The target is an SCP domain-containing protein from Mesangiospermae.

Target sequence: MTFPCLACLILPLNAQDSPQDYLNAHNQARAAVGVGPMTWDNKVAAFAQNYASQRAGDCNLVHSSNRPYGENLAKSSGDLSGKDAVKLWVDEKAFYDYNSNSCAAGKQCGHYTQVVWRNSVRLGCAKVKCNNGGTFIGCNYDPPGNFVGQRPY

Starting binder sequence: QSYPFDGLDEDELGKNPEAHRANYRYMKRVLKILRDRLDRGEDSPALRKEYEVRKRLTEEAKRYLEKLQ

Here is the predicted structure of the unmutated complex.
Amino acid sequence: MTFPCLACLILPLNAQDSPQDYLNAHNQARAAVGVGPMTWDNKVAAFAQNYASQRAGDCNLVHSSNRPYGENLAKSSGDLSGKDAVKLWVDEKAFYDYNSNSCAAGKQCGHYTQVVWRNSVRLGCAKVKCNNGGTFIGCNYDPPGNFVGQRPY
Amino acid sequence: QSYPFDGLDEDELGKNPEAHRANYRYMKRVLKILRDRLDRGEDSPALRKEYEVRKRLTEEAKRYLEKLQ
Repeated sequence: MTFPCLACLILPLNAQDSPQDYLNAHNQARAAVGVGPMTWDNKVAAFAQNYASQRAGDCNLVHSSNRPYGENLAKSSGDLSGKDAVKLWVDEKAFYDYNSNSCAAGKQCGHYTQVVWRNSVRLGCAKVKCNNGGTFIGCNYDPPGNFVGQRPY
Repeated sequence: QSYPFDGLDEDELGKNPEAHRANYRYMKRVLKILRDRLDRGEDSPALRKEYEVRKRLTEEAKRYLEKLQ
């Protein structure tokens, strides 16, 4: 690119919500534990988009029913970037003990374990603005992870 | 927030016996693909490590299924 316009330079600050932003955040966490990268999948992403749109009315963190995918959800009363949603999930690593495959008492680790789930290789995510002004974000994972009794990697 | 399968505890997908059986079948298929690659002479440290990790995880999945019996 030889000569970008000023408007072009402004647009990259728009969200950190692109498929690449979700992928980069996931794949950085996966690389840190020796797990291969995921790729974006438009069918999985369409599922995530459809479900996030269903939640826009109430913004409630409720999992989709009868889903064929793993699923991580996040919300905020204001804006929340896709990158920051993945960071919230990955930060659960601090509470996860790999050797016992367990989570510290009173904490959640299932978002992190799904992010780094070795067998999950296709990712799709969506973000919507809720009617109350908040943000709802969902990511879906194919194949699903978080099978009880199994380590993520 | 959480989904019904909350980390290491699960109440629907991660405990569903049929989902576990399907997952185990898939894991065995992947393991066979990796073994076939090794048998064809595609023998790198990365591939050997991936095979051994997936073998261990496949055995974990098998042991869990045996407990459901």

All structures and outcomes here were computed, and none has been tested experimentally.

Predicted binding by the Ala19Trp/Val53Gln variant trailed far behind that of the starting design. Ala19, in the binder's second helix, had grazed the target's Phe147, and Val53, in the third, had rested against the target's Arg118. The variant could not be placed reliably, so neither the added bulk nor the added polarity could be singled out.

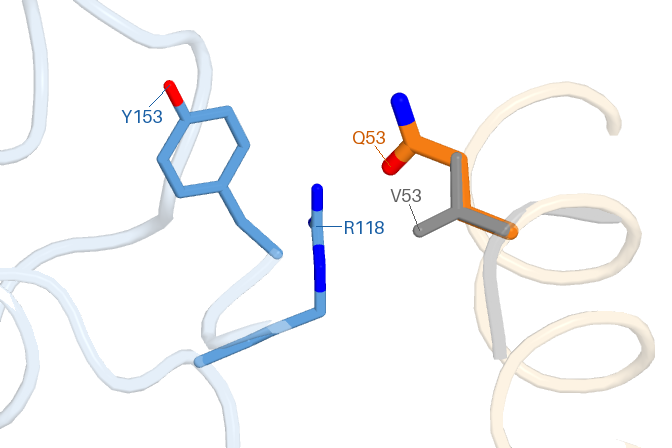
Val53Gln on the earlier pose near the target's Arg118 and Tyr153, with the old side chain gray, the new one orange and target residues blue. Only one of the repeated predictions is pictured each time, with dashes for its possible hydrogen bonds; the text follows the consensus of the predictions, so the two can differ.

Of the two, the running best and the Phe5Leu/Glu50Asp/Tyr64Arg variant, the better predicted binder was the running best, by far. Glu50 had formed a salt bridge with the target's Arg118, and Tyr64 had lain against its Val148, while Phe5 made little contact. No dependable pose emerged to show what had changed.

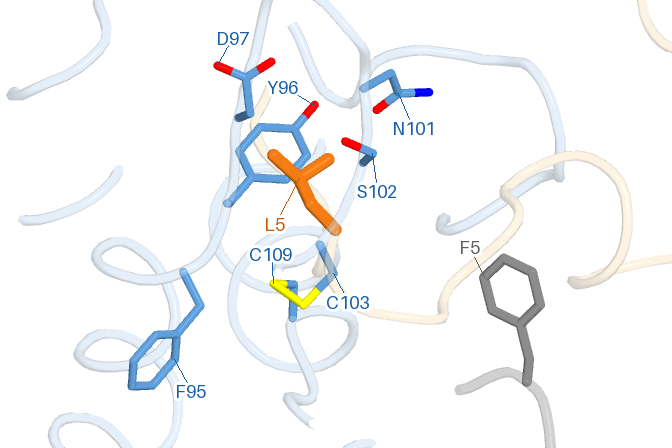
Phe5Leu on the earlier pose, near the target's Phe95, Tyr96 and Cys103.

With Asp6Gln/Lys15Val installed, the binder was predicted to be about equivalent. In a shifted pose, Gln6 in the binder's N-terminal loop hydrogen-bonded to the target's Glu92 and His111, and Val15 leaned on its Val148. Both original residues had only brushed the target, yet the added contacts brought no clear gain, and the starting design was kept.

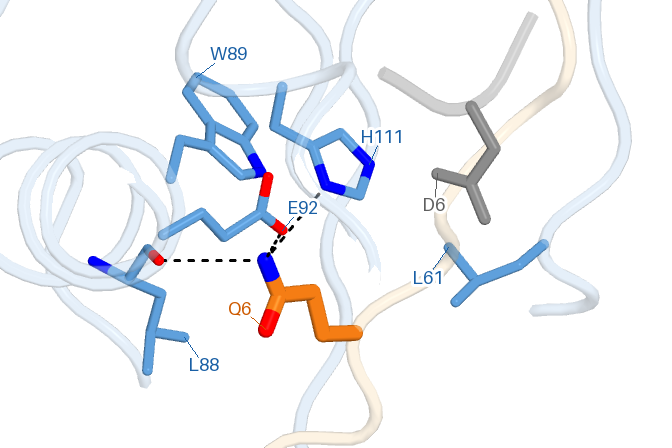
Asp6Gln in the new pose, near the target's Trp89, Glu92 and His111.

Modelled binding by the Gln1Tyr/Ser2Met/Gly14Val variant fell far short of the running best, with no reliable pose. Gln1 and Gly14 had made backbone hydrogen bonds to the target's His111 and Val148, respectively. A branched valine may have crowded the close approach that glycine allowed, though it was never tried alone.

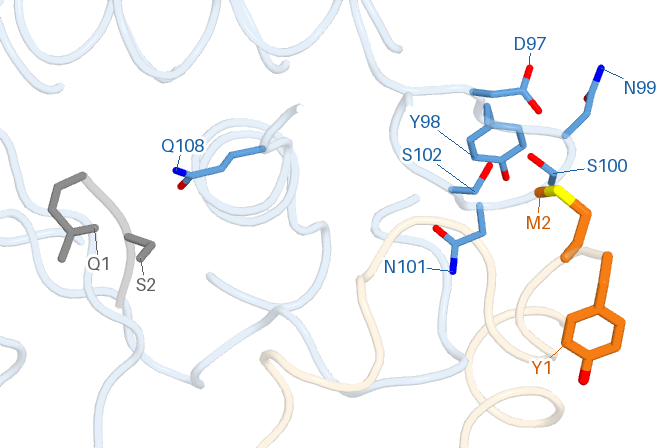
Gln1Tyr/Ser2Met on the earlier pose, near the target's Tyr98, Ser102 and Gln108.

Between the running best and the Tyr3Gly/Leu13Gly variant, neither was the clearly better predicted binder. The pose moved, and Gly3 made a backbone hydrogen bond with the target's Lys75, while position 13 in the first helix lost its packing against the target's Pro144. Gain and loss may have cancelled, and neither replacement was kept.

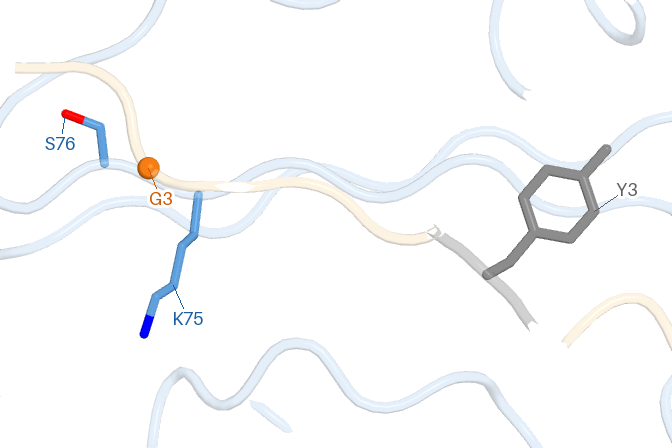
Tyr3Gly in the new pose, beside the target's Lys75 and Ser76.

With Tyr3Asp/Gly7Asp in place, the binder was predicted to be superior, and it became the running best. The pose shifted, and loop residue 7, formerly a glycine skimming the surface, hydrogen-bonded to the target's Asn146. Asp3, like the tyrosine before it, made only slight contact. The new bond plausibly helped, although the two replacements were not separated.

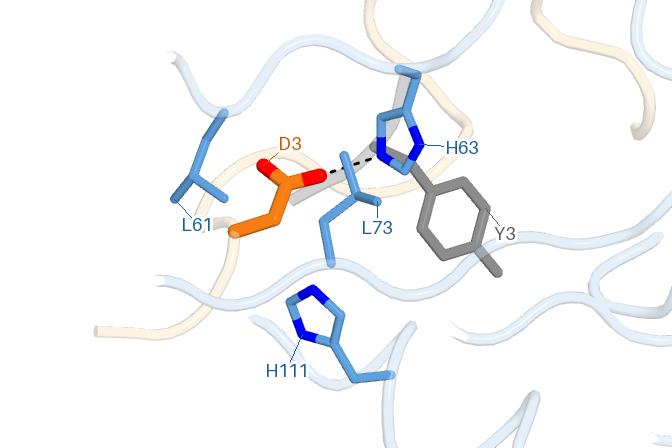
Tyr3Asp in the new pose, near the target's Leu61, His63 and His111.

Computed binding by the Asp6Ile/Asp7Val/Leu13Gly/Asn23Gln variant lagged far behind that of the running best, and its placement was uncertain. Valine could not supply Asp7's side-chain hydrogen bonding, and glutamine lengthened a residue that had fitted against the target's Phe147 and bonded to its Gln150. Any of the four replacements could have contributed.

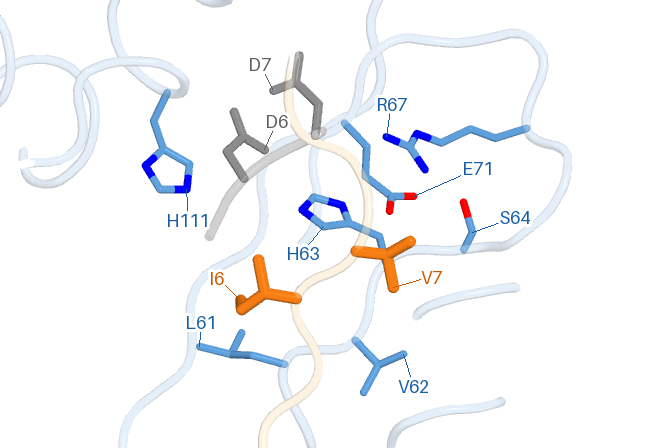
Asp6Ile/Asp7Val on the earlier pose, near the target's Leu61, His63 and His111.

Against the Leu13Asp/Tyr64His variant, the running best was by far the better predicted binder. His64 still met the target's Val148, but Asp13 gave up leucine's contact with the target's Pro144. As the pose moved, the binder's Gly14, Lys15 and His20 lost their hold on the target's Phe147–Val148 stretch, and new contacts from the second helix apparently did not compensate.

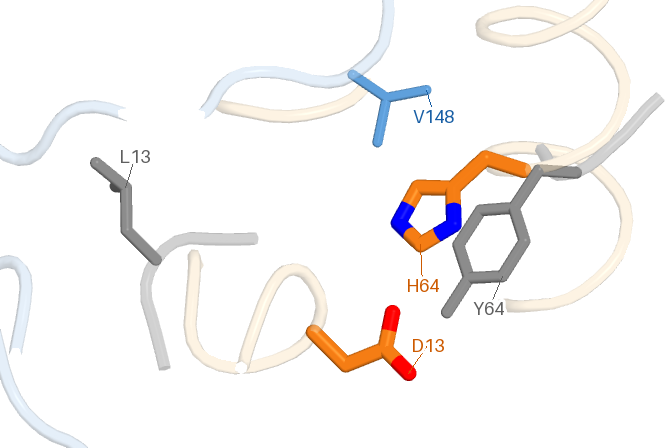
Leu13Asp/Tyr64His in the new pose, with the target's Val148.

With Phe5Trp/Glu50Asp/Arg56Met/Leu57Tyr installed, the binder was expected to be far inferior, and it found no trustworthy pose. Methionine could not reproduce Arg56's hydrogen bond to the target's Tyr98, and tyrosine added bulk where Leu57 had nestled against the target's Arg151 and Tyr153. These were possible causes only.

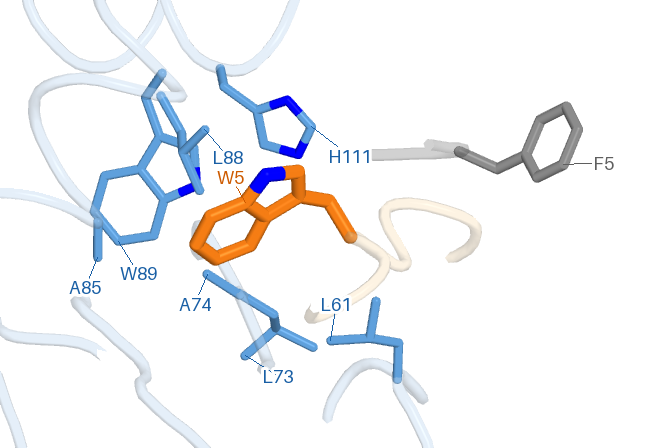
Phe5Trp on the earlier pose, near the target's Leu73, Leu88 and Trp89.

Predicted binding by the Gln1Phe/Asn23Met/Leu57Trp variant was far below that of the running best. Gln1 had been peripheral, but methionine removed the amide that bonded to the target's Gln150, and position 57 again grew much larger. Without a reliable pose, the cause remained open.

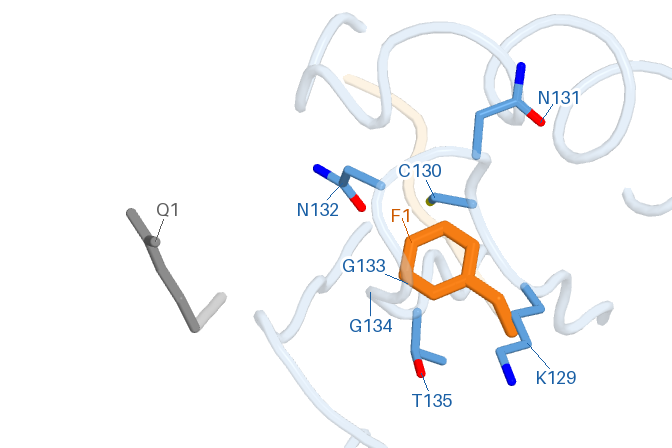
Gln1Phe on the earlier pose, near the target's Lys129, Asn131 and Asn132.

Of the running best and the Arg56Trp/Glu60Asn variant, the better predicted binder was the running best. Trp56 lay against the target's Arg151 but lacked the hydrogen bond to its Tyr98. Neutral, shorter Asn60 lost both the salt bridge and the hydrogen bond to that arginine. Aromatic packing seemed a poor exchange for these polar links.

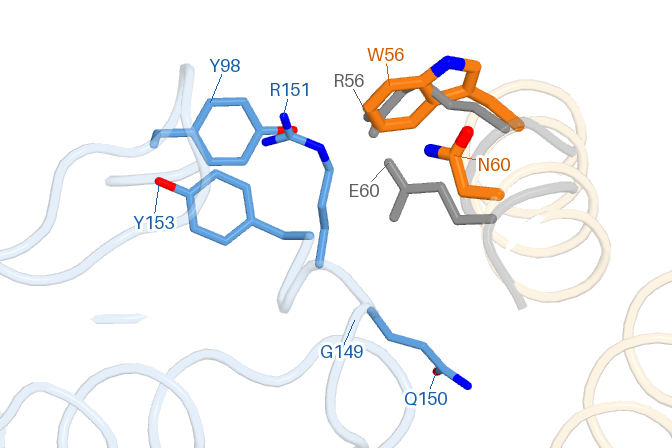
Arg56Trp/Glu60Asn near the target's Tyr98, Arg151 and Tyr153.

With Asp7Tyr/Asp11Glu introduced, the binder was predicted to be inferior. Tyr7 exchanged the hydrogen bond to the target's Asn146 for one from its own backbone to the target's His63, and Glu11 lost a faint contact with the target's Arg67. Bonds gained elsewhere did not rescue it, hinting that aspartate suited position 7 better.

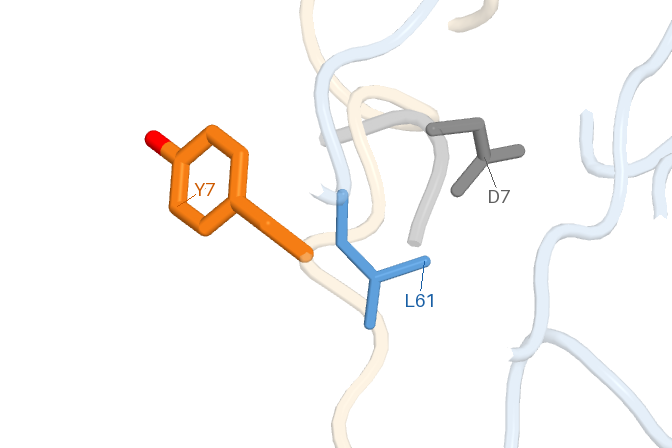
Asp7Tyr in the new pose, beside the target's Leu61.

Modelled binding by the Asp6Ile/Val53Ile/Arg54His variant surpassed that of the running best, and all three replacements were carried forward. In a shifted pose, Ile6 settled against the target's Leu88, Trp89 and His111, a largely nonpolar patch that aspartate had hardly engaged, and the binder's Asp3 bonded to the target's Ser76. Ile53 kept valine's contact with the target's Arg118, although His54 made weaker contacts than arginine had and Glu50 lost its salt bridge. Burying the isoleucine at position 6 was a plausible, unisolated source of the gain.

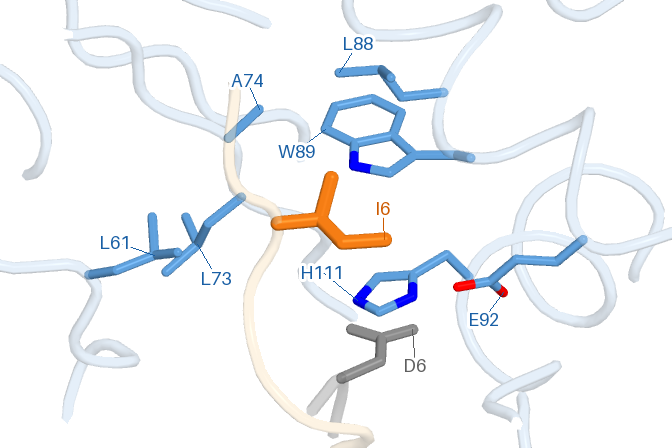
Asp6Ile in the new pose, near the target's Leu88, Trp89 and His111.

Of the running best and the Leu13Arg/His20Gln/Lys49Arg/Thr58Ile variant, the better predicted binder was the variant, which took over. Arg13 traded the target's Pro144 for a hydrogen bond to the backbone of its Tyr69 and packing against its Arg67, despite the like charge. Gln20 stayed against the target's Phe147 and added a bond to the backbone of its Val148. Positions 49 and 58 remained off the interface, and Glu50 regained its salt bridge. The added polar links probably helped.

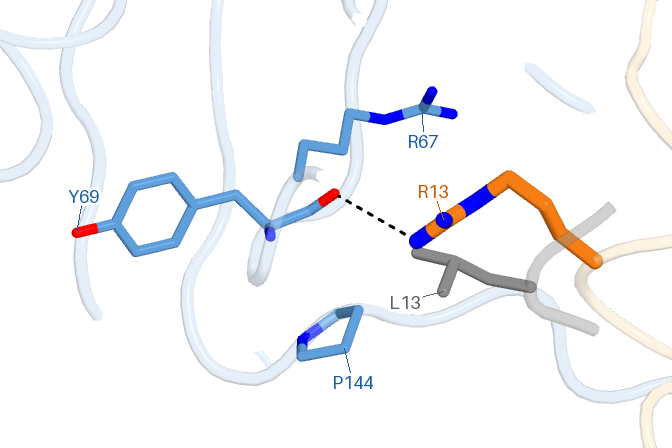
Leu13Arg near the target's Arg67, Tyr69 and Pro144.

With Asp7Glu/Asp9Asn/Glu60Asn installed, the binder was predicted to be far inferior. Residue 7, by then engaging the target's His63, Leu73 and His111, kept most of its contacts as glutamate. Asn9, however, lost the bonds to the target's Gln108 and Gly110, and Asn60 again forfeited the salt bridge to its Arg151. Removing those two carboxylates may have mattered most.

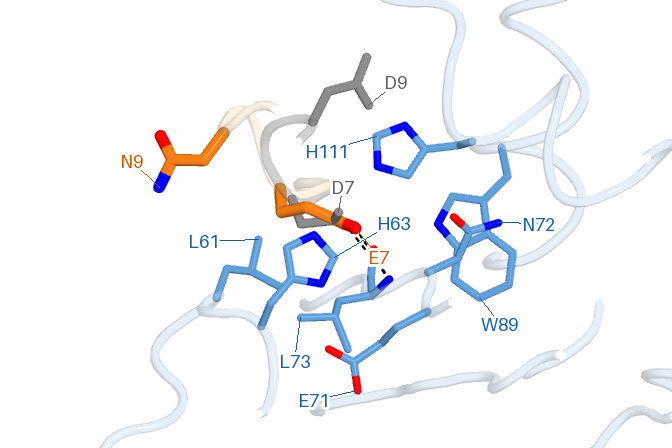
Asp7Glu/Asp9Asn near the target's His63, Leu73 and His111.

Computed binding by the Lys15Gln/Tyr26Leu/Glu50Asp/Tyr64Phe variant trailed the running best by a wide margin. Leu26 kept tyrosine's contact with the target's Pro143 but lost that with its Asn119. Gln15 and Phe64 still met the target's Val148, and Asp50 retained the salt bridge, so the contacts did not explain so large a drop.

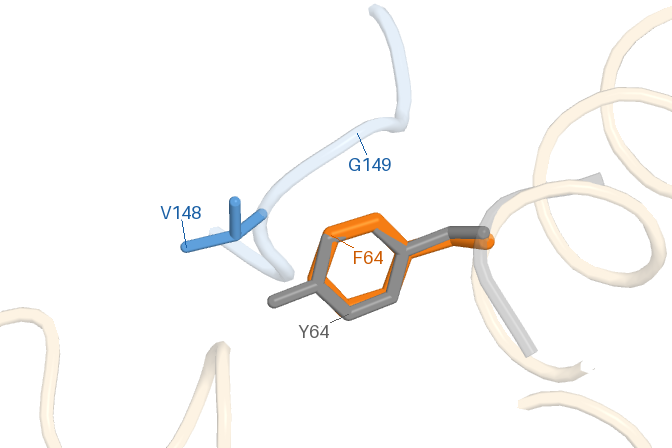
Tyr64Phe beside the target's Val148 and Gly149.

The best design overall therefore combined Tyr3Asp/Gly7Asp, Asp6Ile/Val53Ile/Arg54His and Leu13Arg/His20Gln/Lys49Arg/Thr58Ile. It was predicted to bind far better than the starting design, with a confidently modelled interface.

Final binder sequence: QSDPFIDLDEDERGKNPEAQRANYRYMKRVLKILRDRLDRGEDSPALRREYEIHKRLIEEAKRYLEKLQ

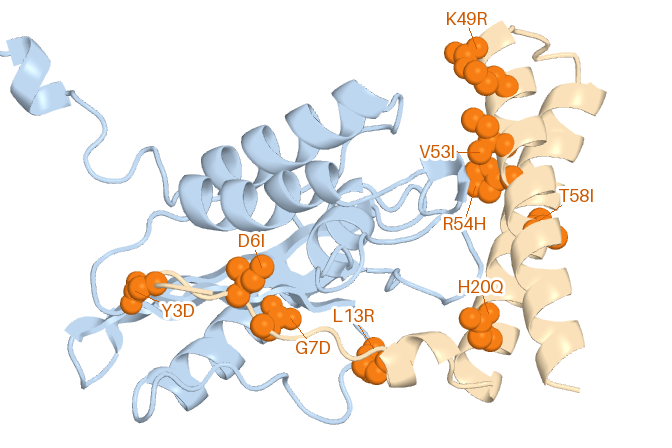
The final complex, with the target pale blue, the binder pale orange and side chains differing from the start as orange spheres.

The predictions favored a binder loop with hydrophobic Ile6 against the target's Leu88 and Trp89, surrounded by hydrogen-bonding aspartates: Asp3 at the target's Ser76 and Ser77, Asp7 at its His63 and His111, and Asp9 at its Gln108 and Gly110. In the helices, they favored Arg13 reaching the backbone of the target's Tyr69, and small Gly14, the amides Gln20 and Asn23, and Tyr64 along the target's Phe147–Gln150 stretch. Acidic Glu50 and Glu60 paired with the target's Arg118 and Arg151, with aliphatic Ile53 and Leu57 alongside and Arg56 bonding to the target's Tyr98.

Predicted binding suffered in variants that neutralized position 60, shortened Glu50, put aromatics at 57, or replaced Asp7, Gly14, Asn23, Arg56 or Tyr64. Because every variant carried several replacements, these were patterns to avoid rather than verdicts on single residues.